# Substitutions in a minibinder against a bacterial zinc-ribbon domain-containing protein

The target, a bacterial zinc-ribbon domain-containing protein or one domain of it: MRTPAGTECRHYYEDFNRGRQTQECRLIKANTRSLPWTPPLCAKCRVPDVLRANGSPHLRLELTVRKRFGLFTALELTGYCGRHGRPVPDLMRGCEACAAED

The starting 94-residue minibinder: NHYGGMSEEEIRYTLGMILNIQIDALLFEPAEEVTERGVAAVRDTFAKNGLRLSDETLAAVQRFLESAAANDPDASYEEFEALFAIVLADAKRN

Predicted starting complex, target first:
């Protein structure tokens, strides 16, 4: 769905039907180590850019809200390849093992 | 003001804000470019406030950003506090 920042993100969900006021990031909702998500965080989130550059069906993303230096809310984005079971250090380029098989 | 045009709290917040912005950028930009920009931002921002940081202090800023790029981008509170102590000690000499 379209995020509050105006970007299209498949992990963003909202429901305002019948008096409901639900907004969530499903990546952060699934991440129990994360601090709570808030809608303004989408303005600095790079998940939409990663998904446009790396469309692999094997890409597994973890998005975490953290406090940096005790002061600043920050987003941490990491990922791994579900097919090869290893980290993807350059999310924009994707899994090197997948690229080698193609 | 205690150190040039800045209080101790302003020094801490300003340093943390610049470093936080650069660490956020590490996900999408080459670490060398982010590090160079971050050191320059610290130098220039503090200079605008009357605090001319030494080359040794700026090297400590560079090492902090290089460590964040290589290891854990969310450098621990302790690592930030250690860098802040170096910056504050340098500011006291101005």
């Amino acid at each position: 769905m379209r995020t509050p920042a105006g970007t299209e993100c498949r992990h963003y969900y909202e429901d305002f039907n019948r008096g409901r006021q639900t907004q969530e990031c499903r990546l952060i909702k699934a991440n129990t180590r994360s601090l709570p998500w808030t809608p303004p965080l989408c303005a600095k989130c790079r998940v939409p850019d990663v998904l446009r550059a790396n469309g692999s069906p094997h890409l597994r993303l973890e998005l975490t809200v953290r406090k940096r230096f005790g002061l600043f809310t920050a987003l941490e984005l990491t990922g791994y390849c579900g097919r090869h079971g290893r980290p993807v250090p350059d999310l924009m380029r994707g899994c090197e093992a997948c690229a080698a098989e193609d | 003001n205690h150190y040039g045009g800045m209080s101790e709290e302003e020094i801490r917040y300003t340093l943390g804000m610049i470093l936080n912005i650069q660490i956020d950028a590490l996900l999408f930009e080459p670490a060398e470019e982010v590090t160079e920009r971050g050191v320059a931002a610290v130098r220039d921002t503090f200079a605008k406030n009357g605090l001319r940081l030494s080359d040794e202090t700026l090297a400590a800023v560079q090492r902090f950003l290089e460590s964040a790029a290589a290891n854990d981008p969310d450098a621990s509170y302790e690592e930030f506090e250690a860098l802040f102590a170096i910056v504050l000690a340098d500011a006291k000499r101005n």

The site centres on two target strands, carrying Arg66, Arg68 and Phe72, and the loop between them, Phe69 and Gly70. Helical Lys44 and Arg46 add more positive charge. The binder meets this surface mainly with helix 1, helped by helices 3 and 4 and the loop joining them.

Every structure and outcome here is computed rather than measured. Each mutant is compared with the parent sequence, meaning the best design so far.

## Tryptophan in place of both Leu19 and Asp72

Binder Leu19, in helix 1, rests against target Phe69, while the binder's loop residue Asp72 lies near the like charge of target Glu76. The double mutant is predicted to underperform the parent sequence. It has no reliable placement on the target, and neither tryptophan can be blamed alone.

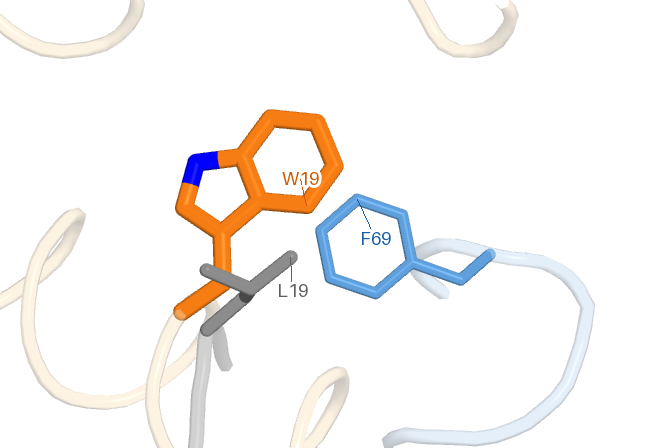
Tryptophan in place of Leu19 beside target Phe69, with the old side chain gray, the new one orange and the target blue. Here and below, any dashes link polar atoms that lie close in one sampled model; only those that persist from model to model count as bonds in the text.

## Tyrosine in place of Ile23

Binder Ile23, a helical turn along, touches target Arg68 and Phe69. With tyrosine, predicted binding stays about level. The ring keeps both partners, suggesting room for a larger side chain but little reward, and isoleucine stays.

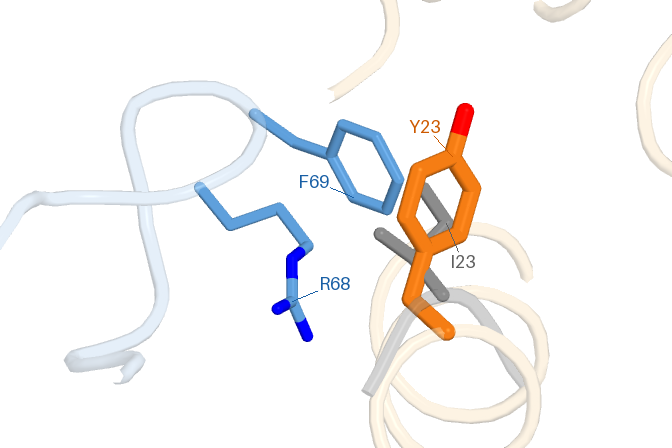
Tyrosine in place of Ile23, with target Arg68 and Phe69.

## Arginine in place of Leu19

This mutant changes only the leucine that meets target Phe69. It is a weaker predicted hit than the parent sequence, with no dependable bound arrangement. A positive charge probably suits neither the phenyl ring nor its basic surroundings.

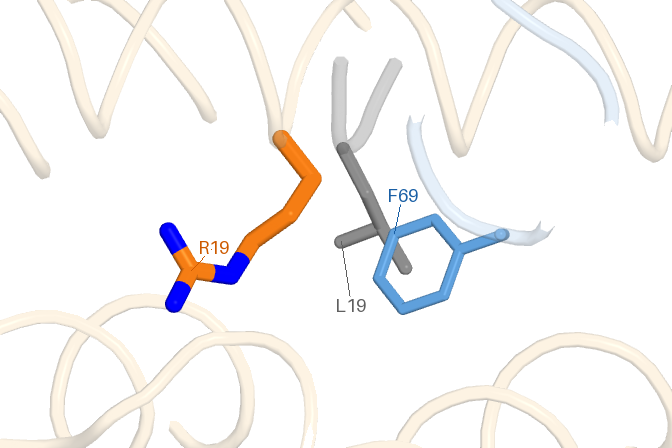
Arginine in place of Leu19, with target Phe69.

## Methionine in place of Phe28, leucine in place of Asp74

Binder Phe28 lies against target Arg46, and binder Asp74 forms salt bridges from its loop to target Arg66 and Arg68, close to Glu76. The mutant is predicted to roughly match the parent sequence and is not kept. Met28 finds no steady partner, Leu74 touches target Arg66 and Glu76, and binder Leu27 picks up Arg46. Relief of the repulsion from Glu76 may offset the lost bridges.

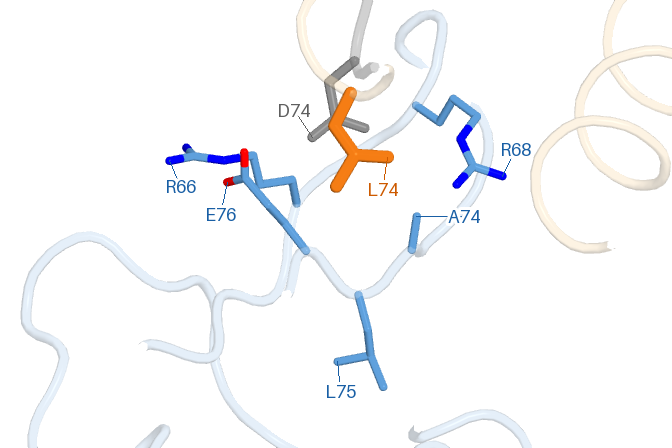
Leucine in place of Asp74, with target Arg66, Arg68 and Glu76.

## Arginine in place of Lys48

Binder Lys48, in helix 2, makes no lasting contact with the target. Given arginine, modelled binding is essentially unchanged. The new side chain keeps the charge and is equally uninvolved, so lysine remains.

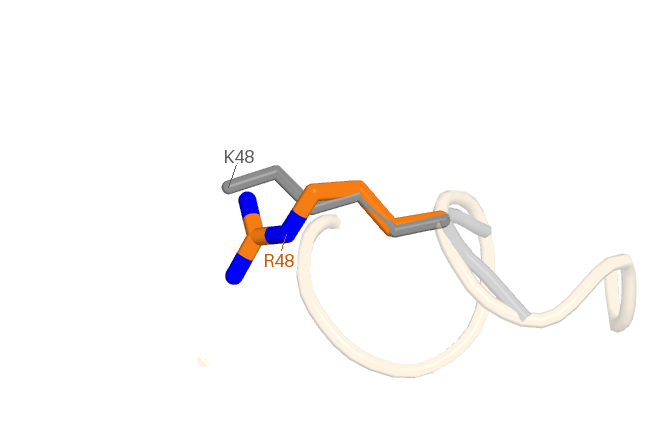
Arginine in place of Lys48, with the old binder laid onto the new pose and no target residue near enough to draw.

## Histidine in place of both Asn20 and Leu27

In binder helix 1, Asn20 hydrogen-bonds to target Arg68 and touches Phe72, while Leu27 meets target Leu77. This mutant is a far stronger predicted hit and becomes the parent sequence.

His20 keeps the asparagine's contacts and also reaches target Ala74. His27 lies against target Arg46, and binder Asp24 now touches target Lys44. An imidazole at position 20 plausibly preserves hydrogen bonding while covering more surface, but the two substitutions arrive together and the credit cannot be divided.

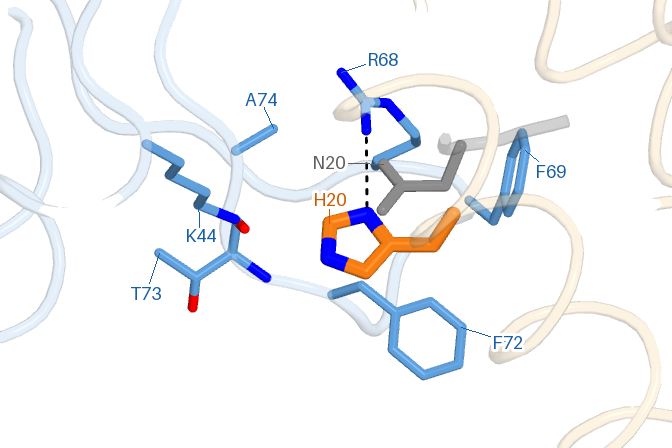
Histidine in place of Asn20, with target Arg68, Phe72 and Ala74.

## Phenylalanine in place of His20

Binder His20 sits among target Arg68, Phe72 and Ala74, hydrogen-bonding to the arginine. Phenylalanine is predicted to underperform it by a wide margin, and no convincing complex emerges. The phenyl ring is larger and lacks hydrogen-bonding nitrogens, so aromatic character alone seems insufficient.

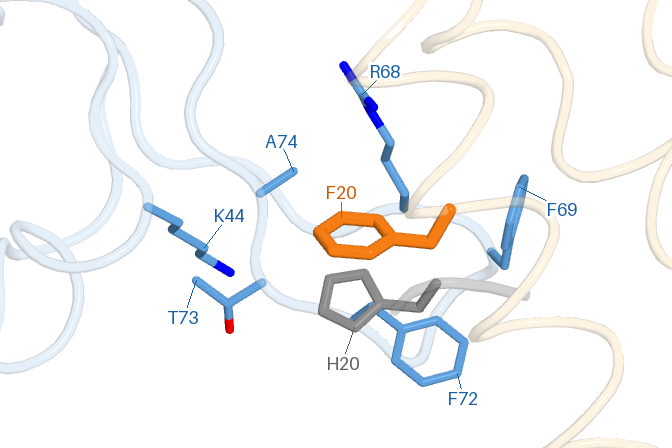
Phenylalanine in place of His20, with target Arg68, Phe72 and Ala74.

## Valine in place of Arg12, tyrosine in place of Asp74

Binder Arg12 only grazes target Phe69 and Leu71, while binder Asp74 pairs with target Arg68. With both replaced, predicted binding drops. Val12 has no steady contact, yet Tyr74 spreads over target Arg66, Arg68, Ala74 and Glu76 and hydrogen-bonds to Arg68 and the Leu75 backbone. These richer contacts do not explain the loss, which could come from either substitution.

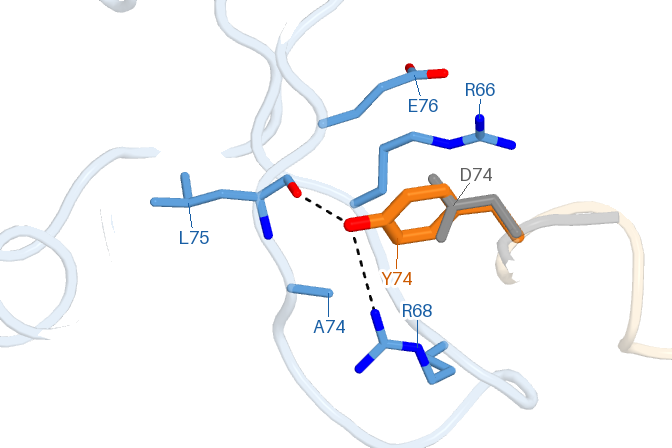
Tyrosine in place of Asp74, with target Arg66, Arg68, Leu75 and Glu76.

## Isoleucine in place of Phe64

Binder Phe64, in helix 3, is one of the side chains around target Phe69. The isoleucine mutant is a comparable hit in the prediction and is not carried forward. Ile64 no longer holds a contact with Phe69, but binder Ala75 gains one, perhaps compensating.

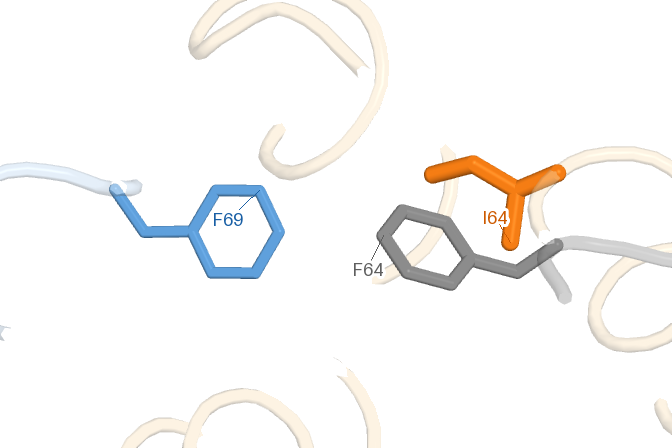
Isoleucine in place of Phe64, with target Phe69.

## Arginine in place of Asp24

Binder Asp24 forms salt bridges from helix 1 to target Lys44 and Arg68. The mutant is predicted to fall far short of the parent sequence and cannot be placed with confidence. The likely cause is charge reversal, which turns attraction to those basic residues into repulsion.

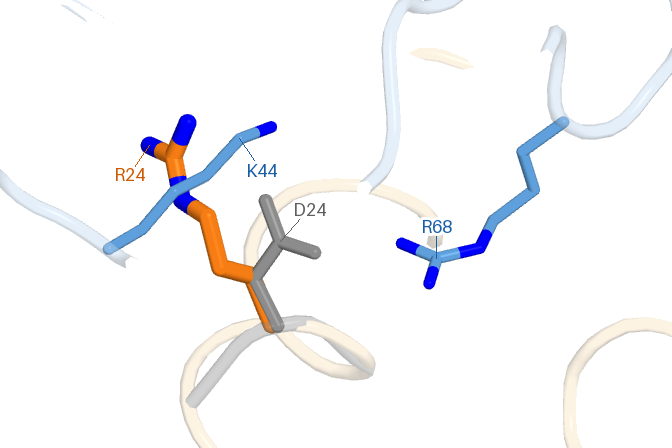
Arginine in place of Asp24, laid onto the parent's pose, with target Lys44 and Arg68.

## Alanine in place of Ser76

Binder Ser76, in the loop before helix 4, just brushes target Phe69. With alanine, computed binding drops sharply, and the binding mode becomes uncertain. So slight a contact does not explain this. The serine hydroxyl may cap helix 4 or shape the loop, though that is conjecture.

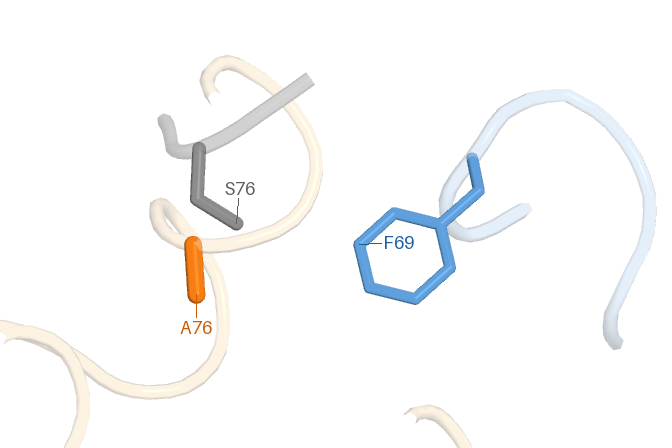
Alanine in place of Ser76, laid onto the parent's pose, with target Phe69.

## Valine in place of Tyr13, glutamate in place of Ile23

Binder Tyr13 leans on target Phe72, and binder Ile23 on target Arg68 and Phe69. This is a far weaker predicted hit, without a trustworthy pose. Valine may be too short to reach Phe72, glutamate may be costly to bury beside Phe69, or both.

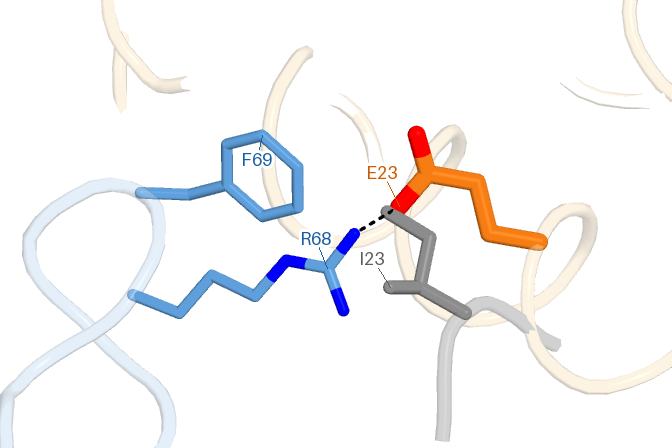
Glutamate in place of Ile23, with target Arg68 and Phe69.

## Isoleucine in place of His20, glutamine in place of Asp74

Both binder residues engage target Arg68, His20 by hydrogen bonding and Asp74 by a salt bridge. The mutant is predicted to underperform the parent sequence badly, and its position on the target is unresolved. Losing the imidazole would fit the phenylalanine result, although glutamine's share is not isolated.

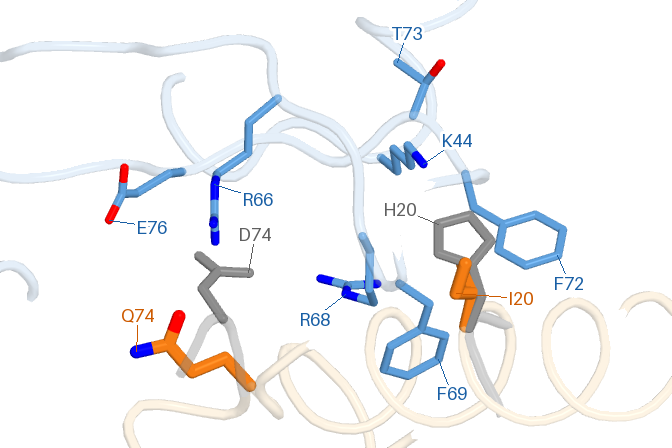
Isoleucine in place of His20 and glutamine in place of Asp74, laid onto the parent's pose, with target Arg66, Arg68 and Phe72.

## Tyrosine in place of His20

Here a phenol replaces the imidazole that contacts target Arg68, Phe72 and Ala74. Predicted binding falls steeply, leaving no reliable complex. Tyrosine can hydrogen-bond, but its hydroxyl lies much farther out, so size and geometry probably matter as well as polarity.

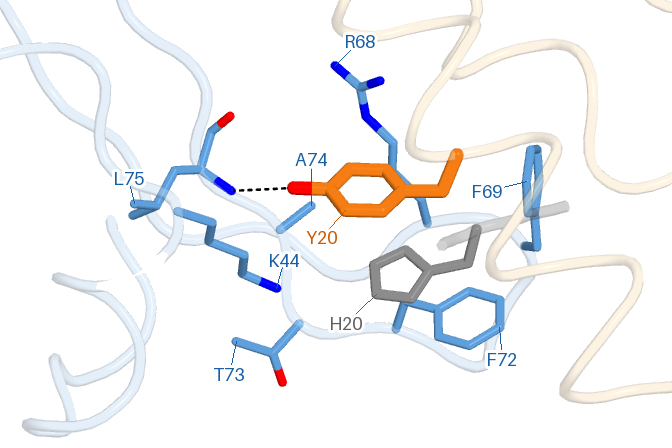
Tyrosine in place of His20, with target Arg68, Phe72 and Ala74.

## Glutamate in place of Tyr77

Binder Tyr77, in helix 4, lies against the target loop at Phe69 and Gly70. The glutamate mutant is a stronger predicted hit and becomes the parent sequence.

Glu77 still touches Phe69 and now hydrogen-bonds to the backbone of both loop residues. A carboxylate is a good acceptor for exposed backbone amides, which may contribute to the gain. Elsewhere, binder Ala75 gains contact with Phe69 as Leu19 loses it, and His20 gives up its backbone hydrogen bond to target Arg68.

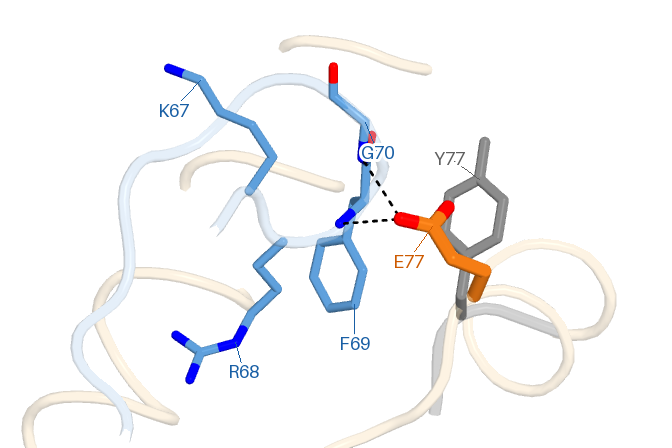
Glutamate in place of Tyr77, with target Phe69 and Gly70.

## Aspartate in place of Phe64

Binder Phe64 still touches target Phe69 in the new parent sequence. Aspartate is predicted to underperform it. Asp64 makes no steady contact, and binder Ala75 leaves Phe69 as Leu19 returns. Isoleucine also lost the direct contact, without evident cost, so the trouble is probably a charge in hydrophobic surroundings.

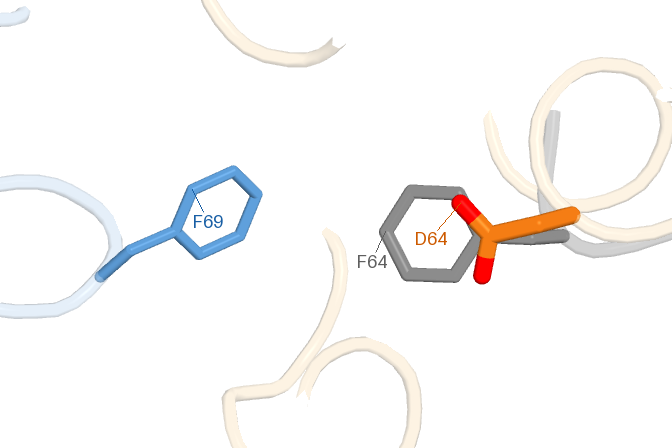
Aspartate in place of Phe64, with target Phe69.

## Glutamate in place of both Ile23 and Phe28

Binder Ile23 contacts target Arg68 and Phe69, and binder Phe28 lies along target Lys44 and Arg46. Given two glutamates, modelled binding drops heavily, with no well-defined pose. Despite the basic neighbours, these positions may need nonpolar surface more than charge. Both mutants carrying Glu23 fare poorly, but neither tests it alone.

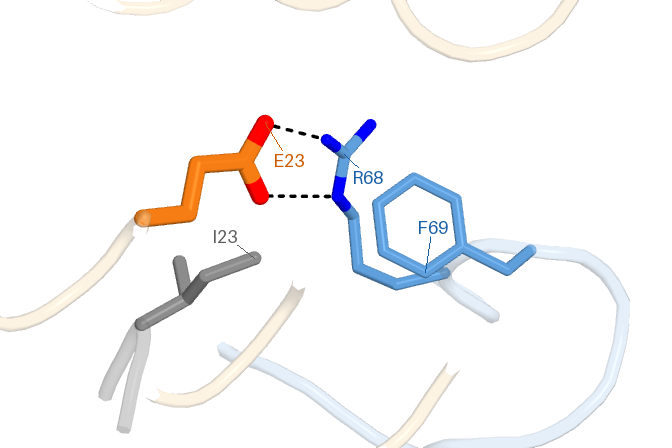
Glutamate in place of Ile23, beside target Arg68 and Phe69.

## Threonine in place of His20, glutamate in place of His27

Binder His20 now hydrogen-bonds to target Arg68 and the Thr73 backbone, while binder His27 rests on target Arg46. The mutant is a much weaker predicted hit, and its docking is uncertain. Threonine may be too short to stand in for histidine, and the glutamate's effect cannot be separated out.

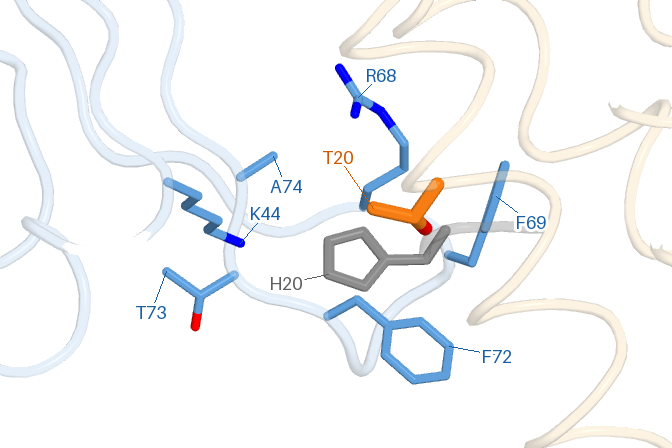
Threonine in place of His20, with target Arg68, Phe72 and Thr73.

## Glutamine in place of Asp74, methionine in place of Glu77

Binder Asp74 bridges to target Arg66 and Arg68, and binder Glu77 bonds to the target loop's backbone. The mutant is predicted to roughly match the parent sequence, which is retained. Gln74 only skims target Glu76, Met77 keeps the contact with target Phe69, and binder His20 trades its bond to target Thr73 for the backbone bond to Arg68. The contacts do not readily explain the tie, but evidently neither carboxylate is indispensable.

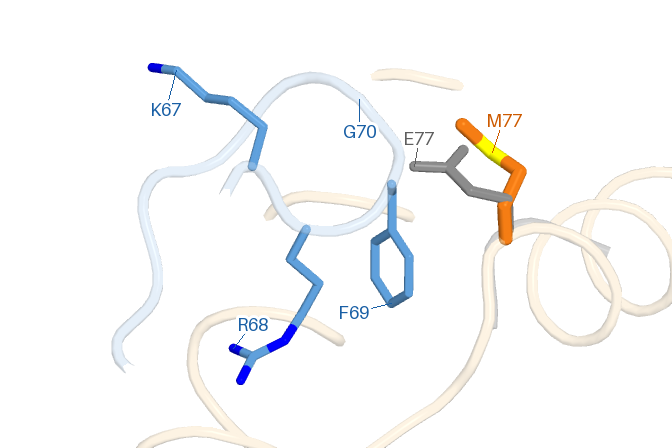
Methionine in place of Glu77, with target Phe69 and Gly70.

## The final design and what the target wants

The best design has histidine in place of Asn20 and Leu27, and glutamate in place of Tyr77. It is predicted to bind far better than the start, through a confidently modelled interface.

Its sequence: NHYGGMSEEEIRYTLGMILHIQIDALHFEPAEEVTERGVAAVRDTFAKNGLRLSDETLAAVQRFLESAAANDPDASEEEFEALFAIVLADAKRN

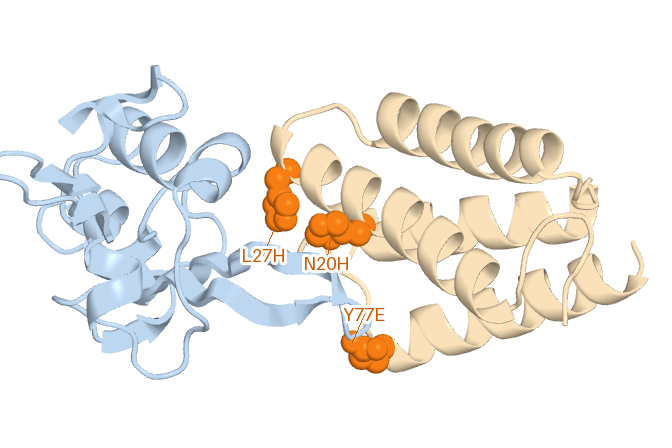
The final complex, with the target pale blue, the binder pale orange and side chains that differ from the start as orange spheres.

The predictions favor a helix 1 that meets target Arg68 with a compact hydrogen-bonding residue at binder position 20, histidine being the best tried, and an aspartate at 24 that also pairs with target Lys44. Binder His27 and Phe28 cover target Arg46, though their individual worth is untested.

They also favor nonpolar surface around the target's phenylalanines: binder Tyr13 and Met17 on Phe72, and binder Ile23, Phe64, Ala75 and Phe80 on Phe69. Tyrosine is tolerated at 23 and isoleucine at 64. At binder position 77, a flexible, unbranched side chain seems to suit the target loop, either glutamate or, alongside Gln74, methionine. The salt bridges from binder Asp74 appear negotiable, whereas Ser76 is worth keeping despite its slight contact.

On the binder, the predictions argue against large aromatic rings at 20, positive charge at 19 or 24, and negative charge at 64 and probably 23. Basic as this site is, acidic residues seem to help where they have a specific polar partner and to hurt where they replace needed hydrophobic packing.